Client: The target is a minimal CRISPR polymerase domain-containing protein from the Terrabacteria group, possibly just one domain of it. Its sequence is: MKKMYAFFDGDNIGSTIEILLTEGQIEKASNLSKNIQIALTEIEGFLKSKKGIEIIILGGDDILISYSSLEKEEALLEDVKSRFLKRTGNTMSCGVSENLSEAIWNLHLAKLYGKNMIKGIK

The binder is a nanobody, starting from: QVQLQESGGGLVQAGGSLRLSCAVSGITLSKAKMYWYRQAPGKQRELVAIIMRGQSLWYADSAKGRFTISRDNTKNTVYLQMDNLKPEDTAVYYCNAAYDGQFYWGQGTQVTVSS

Predicted starting complex, target first:
Amino acid sequence: MKKMYAFFDGDNIGSTIEILLTEGQIEKASNLSKNIQIALTEIEGFLKSKKGIEIIILGGDDILISYSSLEKEEALLEDVKSRFLKRTGNTMSCGVSENLSEAIWNLHLAKLYGKNMIKGIK
Amino acid sequence: QVQLQESGGGLVQAGGSLRLSCAVSGITLSKAKMYWYRQAPGKQRELVAIIMRGQSLWYADSAKGRFTISRDNTKNTVYLQMDNLKPEDTAVYYCNAAYDGQFYWGQGTQVTVSS
Repeated sequence: MKKMYAFFDGDNIGSTIEILLTEGQIEKASNLSKNIQIALTEIEGFLKSKKGIEIIILGGDDILISYSSLEKEEALLEDVKSRFLKRTGNTMSCGVSENLSEAIWNLHLAKLYGKNMIKGIK
Repeated sequence: QVQLQESGGGLVQAGGSLRLSCAVSGITLSKAKMYWYRQAPGKQRELVAIIMRGQSLWYADSAKGRFTISRDNTKNTVYLQMDNLKPEDTAVYYCNAAYDGQFYWGQGTQVTVSS
């Protein structure tokens, strides 16, 4: 039974906030920060409703989870991305592997390959 | 230009301690995810510890209880305190930063633990 890791990271969060602040849209930047917190709270509830998922990191625009066996793995991971997008207007990239170091590398590859994707699902 | 510079490695007897430093320039440390990896001769590089932008921490099983990752944002430096060192900890230790969609690596610092 193999332990899997999925590491999510929000796309363009820092640059989106920087653009809003540069344009004087302070309230929109604050609302984005608030919406990120709401998204993570909702995603936490969603993940906790599923058996066999351990939440290792949940904060900022980062999510790291582990699981040993997961029905409809890809659909669940895409659902996390969708919930984040719905609340924030920003996508997430995700890396998956049975090895955490490799999951981090796959996340990096997702960013390089255009973002808004999951790398490491077979 | 982003640069990561490790220091603090060396030769130490088993049971001893070392503190590794990773001085970071060209990025704001508080906005980066920071990692320590190590690579022993003939082995694959392995992740040792993570410190996230929000101070969340993770340690590999081989490091738990003995190693402590921390950072000082005023010095733009990440640390790895390594206690109760074992010969199995002998490796080149690398710091790694994930910032703004990019990975940055230091050149590494050698840690050698004699029995």

What is the site like?

Consultant: It spans a helical face with hydrophobic and basic side chains, plus neighboring strands and loops that carry more hydrophobic residues and a cluster of aspartates. Every structure and binding outcome here is computed, and none is measured. Residues are numbered sequentially along each chain, not by an antibody scheme.

Client: The binder's G54, in CDR2, has no steady contact with the target. Does G54→S reduce predicted binding?

Consultant: No, it increases it, and this becomes the running best. The serine brushes the target's G59 and G60. Glycines leave their backbone exposed, so a small polar side chain may fit well there, though such light contact is thin evidence.

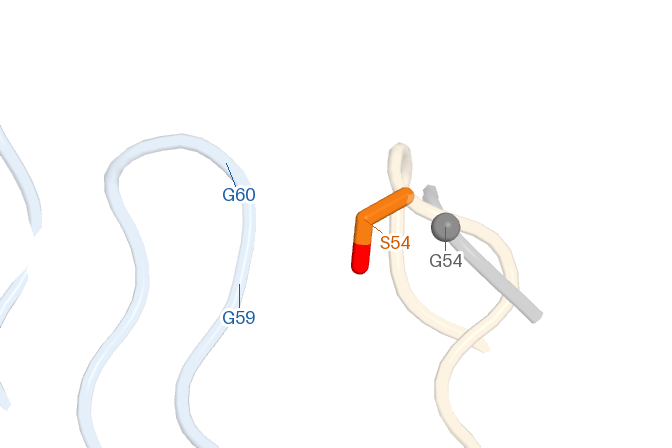
G54→S beside target G59 and G60, with the old side chain gray, the new one orange and target residues blue. The close-ups each come from a single predicted structure, whose polar contacts are dashed; a bond that most other predictions lack is treated as absent in the text.

Client: The binder's Y35, in CDR1, rests on target I104, and its F103, in CDR3, lies against target I104, W105 and H108. True or false: Y35→L/F103→Y would boost predicted affinity.

Consultant: False; it goes down, and the pair is dropped. The new tyrosine keeps the phenylalanine's partners, but leucine only grazes I104. Fresh contacts from binder K33 to target F7 and binder S54 to target G59 don't compensate. Looser packing at position 35 may be responsible, but neither substitution is isolated.

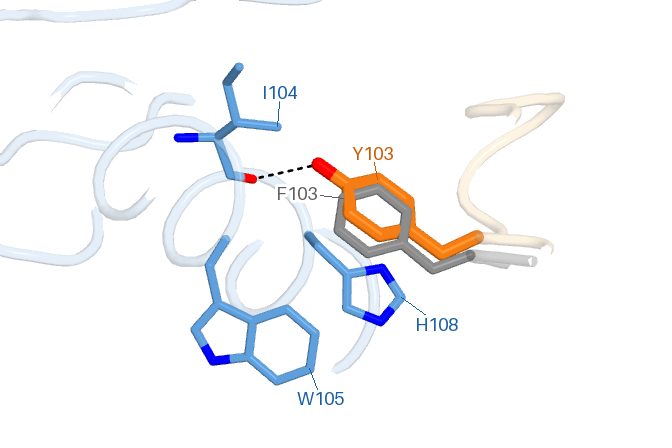
F103→Y with target I104, W105 and H108.

Client: Would Y35→R, replacing that same ring on target I104, bind less well than the running best?

Consultant: Yes, far less well in the prediction, so Y35 stays. No reliable bound arrangement emerges. A charged side chain is probably a poor partner for the hydrophobic isoleucine.

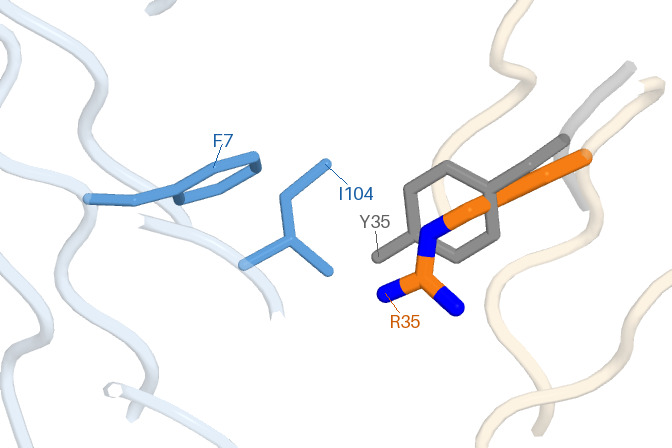
Y35→R with target F7 and I104.

Client: The binder's K33, in CDR1, forms salt bridges with target D9 and D62. Does K33→S reduce binding?

Consultant: Yes, predicted binding falls sharply, and the lysine is kept. The nanobody can't be placed with confidence. Serine is short and neutral, so it presumably leaves those aspartates without a partner they favor.

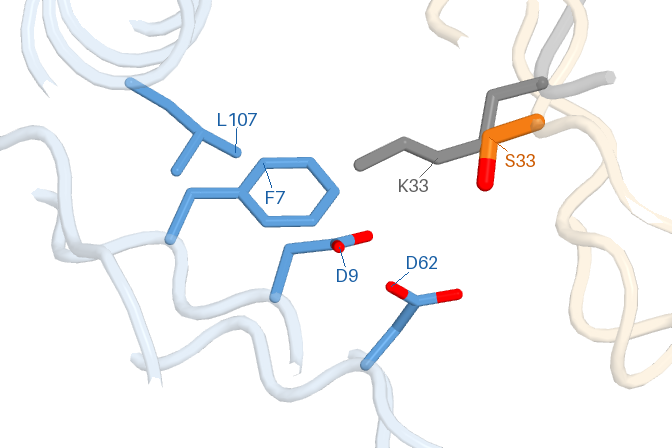
K33→S with target F7, D9, D62 and L107.

Client: True or false: K33→Y, putting a ring in place of the lysine that bridges those aspartates, would boost affinity.

Consultant: False; computed affinity drops steeply, again without a trustworthy pose, and the running best stands. Both a small and a large neutral residue fail here, which suggests that the positive charge is what counts.

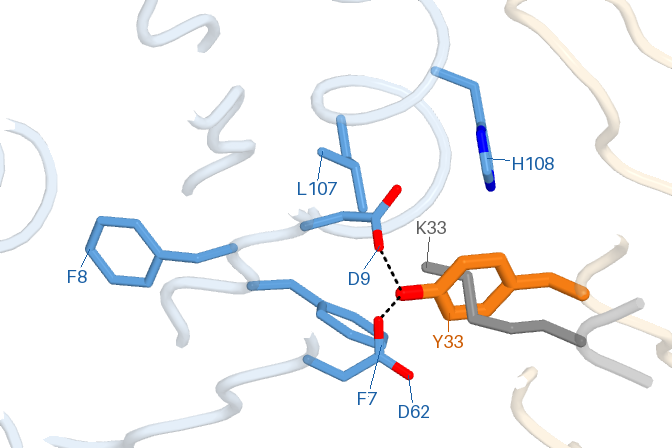
K33→Y with target residues including F7, D9 and D62.

Client: The binder's R53, in CDR2, makes salt bridges with target D9, D61 and D62, while its F103 covers target I104, W105 and H108. Would R53→Y/F103→N bind less well than the running best?

Consultant: Yes, it is expected to bind far less well, and neither substitution is kept. The complex is too uncertain to read contacts from. A charge and a hydrophobic contact are removed together, so this design alone can't apportion the loss.

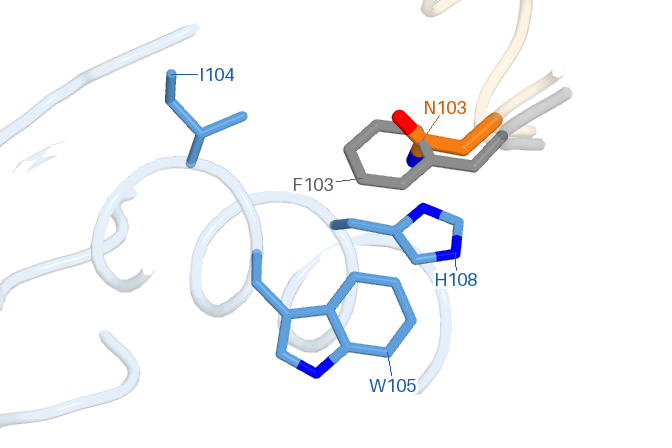
F103→N with target I104, W105 and H108.

Client: Does R53→Y alone, at that same aspartate cluster, reduce binding?

Consultant: Yes, it reduces modelled binding, so R53 stays. The tyrosine makes a hydrogen bond to target D61, probably a poor exchange for the salt bridges. The loss is milder than with the pair, implying that F103→N adds harm in that combination.

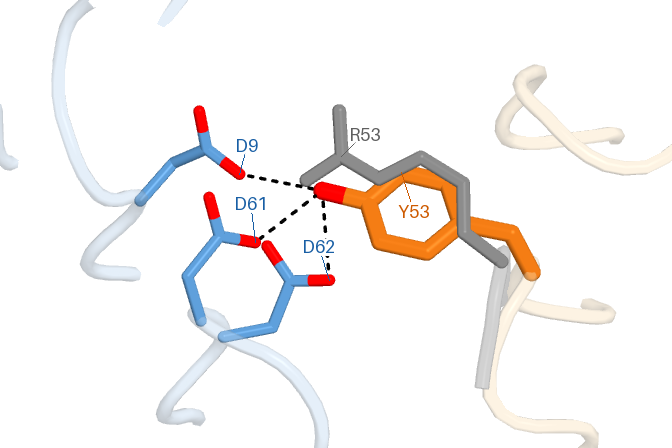
R53→Y with target D9, D61 and D62.

Client: The binder's M52, in CDR2, nestles against target F7, I57 and D62. True or false: M52→L would boost affinity.

Consultant: True, predicted affinity goes up, and L52 joins S54 in the running best. Leucine touches the same residues, so the contacts alone don't explain the gain. Its branched, less flexible side chain may settle onto this largely hydrophobic patch at a lower cost in lost motion.

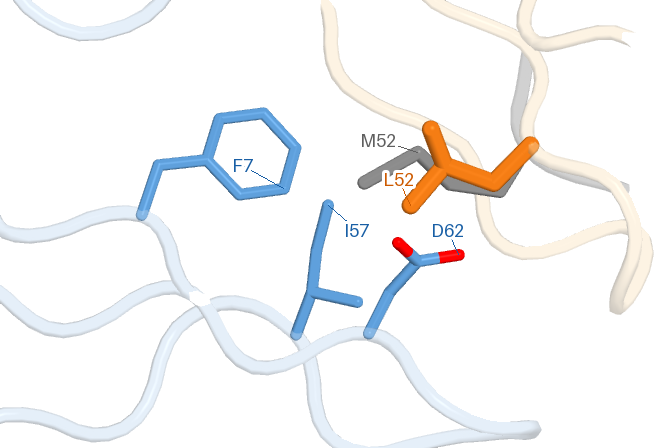
M52→L with target F7, I57 and D62.

Client: In CDR2, the binder's S54 skims target G59 and G60, and its L57 just reaches target I57. Would S54→A/L57→G bind less well than the running best?

Consultant: Yes, less well by the prediction, so both are discarded. The same faint contacts remain and offer no explanation. Losing the serine hydroxyl could matter, or glycine could loosen the loop, but the two effects aren't separated.

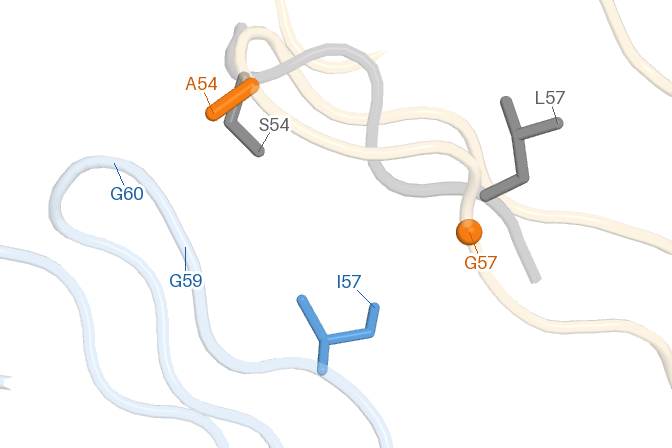
S54→A/L57→G with target I57, G59 and G60.

Client: Does F103→T, removing the binder's ring from target I104, W105 and H108, reduce binding?

Consultant: No, computed binding holds, though with no clear gain the running best is unchanged. Threonine keeps only the contact with H108. The ring's wider coverage seems dispensable when this small, branched residue takes its place.

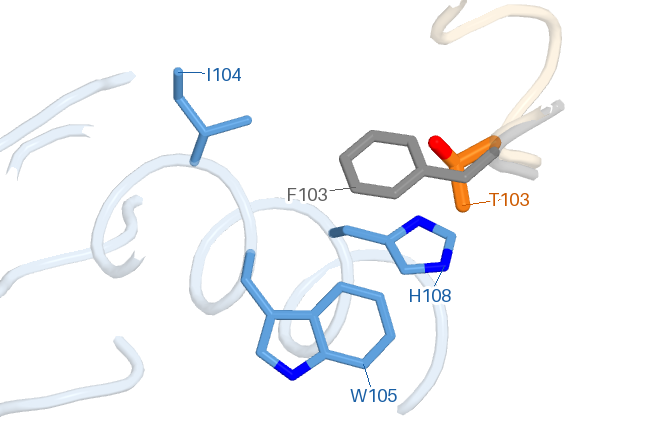
F103→T with target I104, W105 and H108.

Client: The binder's G101, in CDR3, lightly touches target H108 and L112. True or false: G101→A/F103→T, which also takes that ring off the target helix, would boost affinity.

Consultant: True, modelled affinity rises, and both are carried forward. Alanine presses against target K111, while threonine sits on H108. Since F103→T alone is level, the gain points to the alanine, at least alongside threonine. Its methyl group probably adds packing and may steady the loop.

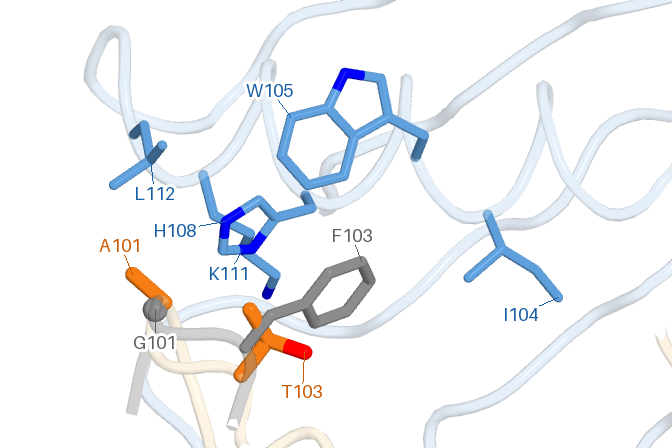
G101→A/F103→T with target I104, W105, H108, K111 and L112.

Client: The binder's S30, in CDR1, has no lasting target contact. Would S30→G bind less well than the running best?

Consultant: No, it is predicted to bind about as well, and it isn't adopted. Glycine makes no steady contact either, so there is probably little at the interface to gain or lose.

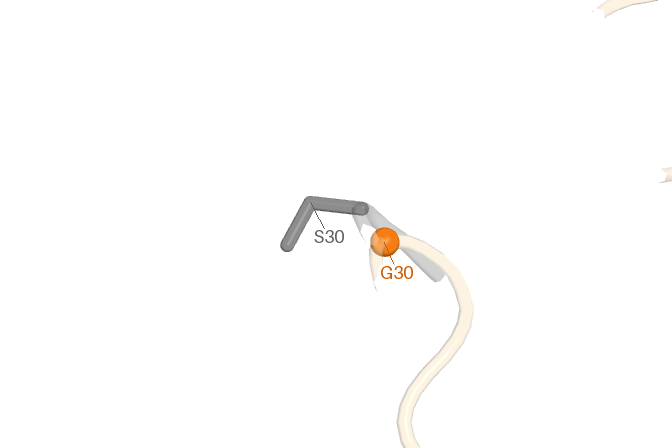
S30→G, with no target residue near enough to draw.

Client: The binder's A32, also in CDR1, likewise lacks a steady partner on the target. Does S30→G/A32→L reduce binding?

Consultant: No, predicted binding increases, and the pair enters the running best. Neither new residue steadily touches the target, but binder A101 now also leans on target L112. With S30→G level alone, the leucine is the likely contributor in this pairing. It may act indirectly, by changing how the loops sit.

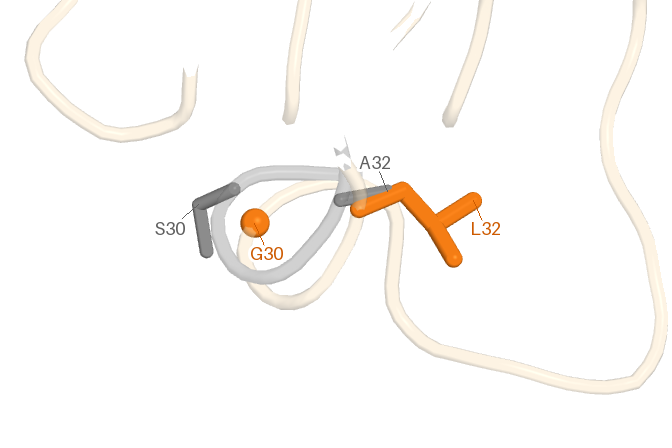
S30→G/A32→L, with no target residue close enough to show.

Client: The binder's L57 makes only glancing contact with target I57. True or false: L57→M would boost affinity.

Consultant: False; expected affinity stays level, and leucine remains. Methionine has no steady contact with the target, which suggests that the light touch contributes little.

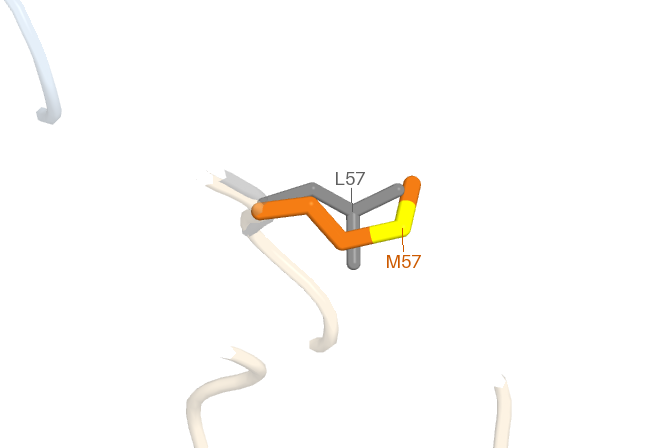
L57→M, with no target residue within drawing range.

Client: In CDR2, the binder's I50 grazes target F7, L100 and I104, and its S54 now rests against target G59. Would I50→R/S54→R bind less well than the running best?

Consultant: Yes, far less well as modelled, so neither is kept. There is no dependable pose to inspect. Arginine at position 50 could bury a charge among hydrophobic residues, and at position 54 it could crowd the target backbone. Either or both may be responsible.

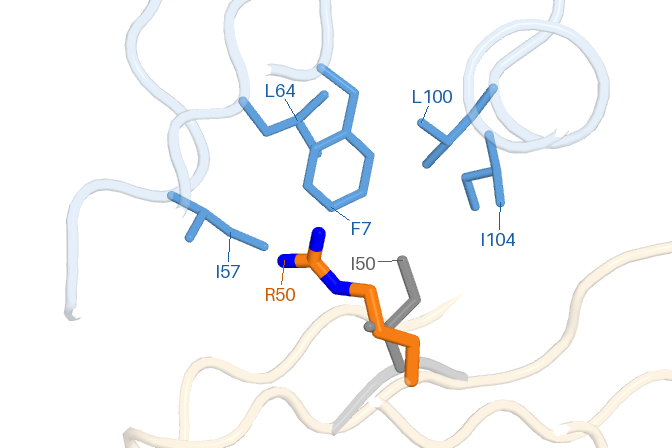
I50→R laid onto the earlier design's pose, with target F7, I57, L64, L100 and I104.

Client: The binder's G30 has no steady contact, and its L57 still skims target I57. Does G30→S/L57→T reduce binding?

Consultant: No, binding is predicted to hold, and the running best stays as it is. Serine finds no steady partner, and threonine touches I57 just as lightly. Both positions seem peripheral to the interface.

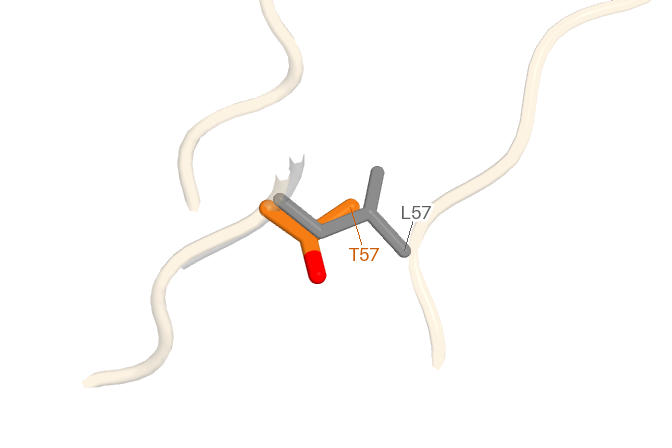
L57→T, with no target residue near enough to appear.

Client: Which design is best overall?

Consultant: The one carrying S30→G/A32→L/M52→L/G54→S/G101→A/F103→T. It is predicted to bind far better than the start, with a confidently modelled interface. Its sequence is: QVQLQESGGGLVQAGGSLRLSCAVSGITLGKLKMYWYRQAPGKQRELVAIILRSQSLWYADSAKGRFTISRDNTKNTVYLQMDNLKPEDTAVYYCNAAYDAQTYWGQGTQVTVSS

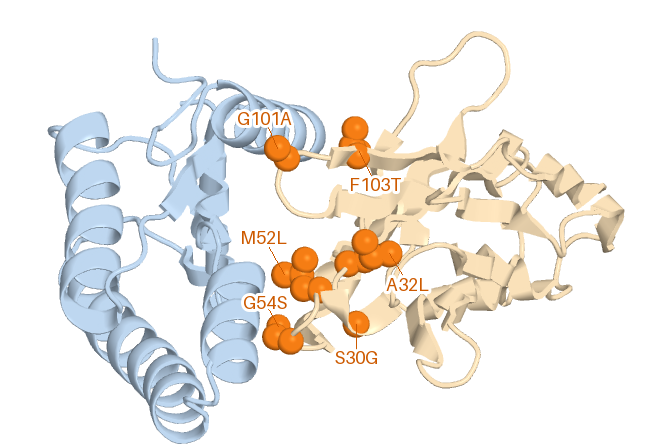
The whole final complex, with the target pale blue, the binder pale orange and side chains that differ from the start as orange spheres.

Client: What does this target want from a binder?

Consultant: The predictions favor positive charge facing the target's aspartates, above all binder K33 against D9 and D62. Arginine is also preferred to tyrosine at binder position 53, although its salt bridges don't appear among the final contacts. In CDR3, binder D100 pairs with target K115.

They also favor snug packing: leucine at binder position 52 on target F7 and I57, tyrosine at 35 on target I104, and a small serine at 54 beside target G59. Compact residues suit the helix, with binder A101 on target K111 and L112, and binder T103 sufficient for target H108. Binder L32 appears to help indirectly. The binder's L47 and W58 on target L100, its Y37 on target S101 and its S56 on target I57 complete the interface, though these, like its D100, are never varied.

The predictions argue against neutral replacements for the binder's K33 or R53, and against arginine at position 35. They also disfavor I50→R/S54→R, Y35→L/F103→Y and S54→A/L57→G, but that evidence applies only to the pairs.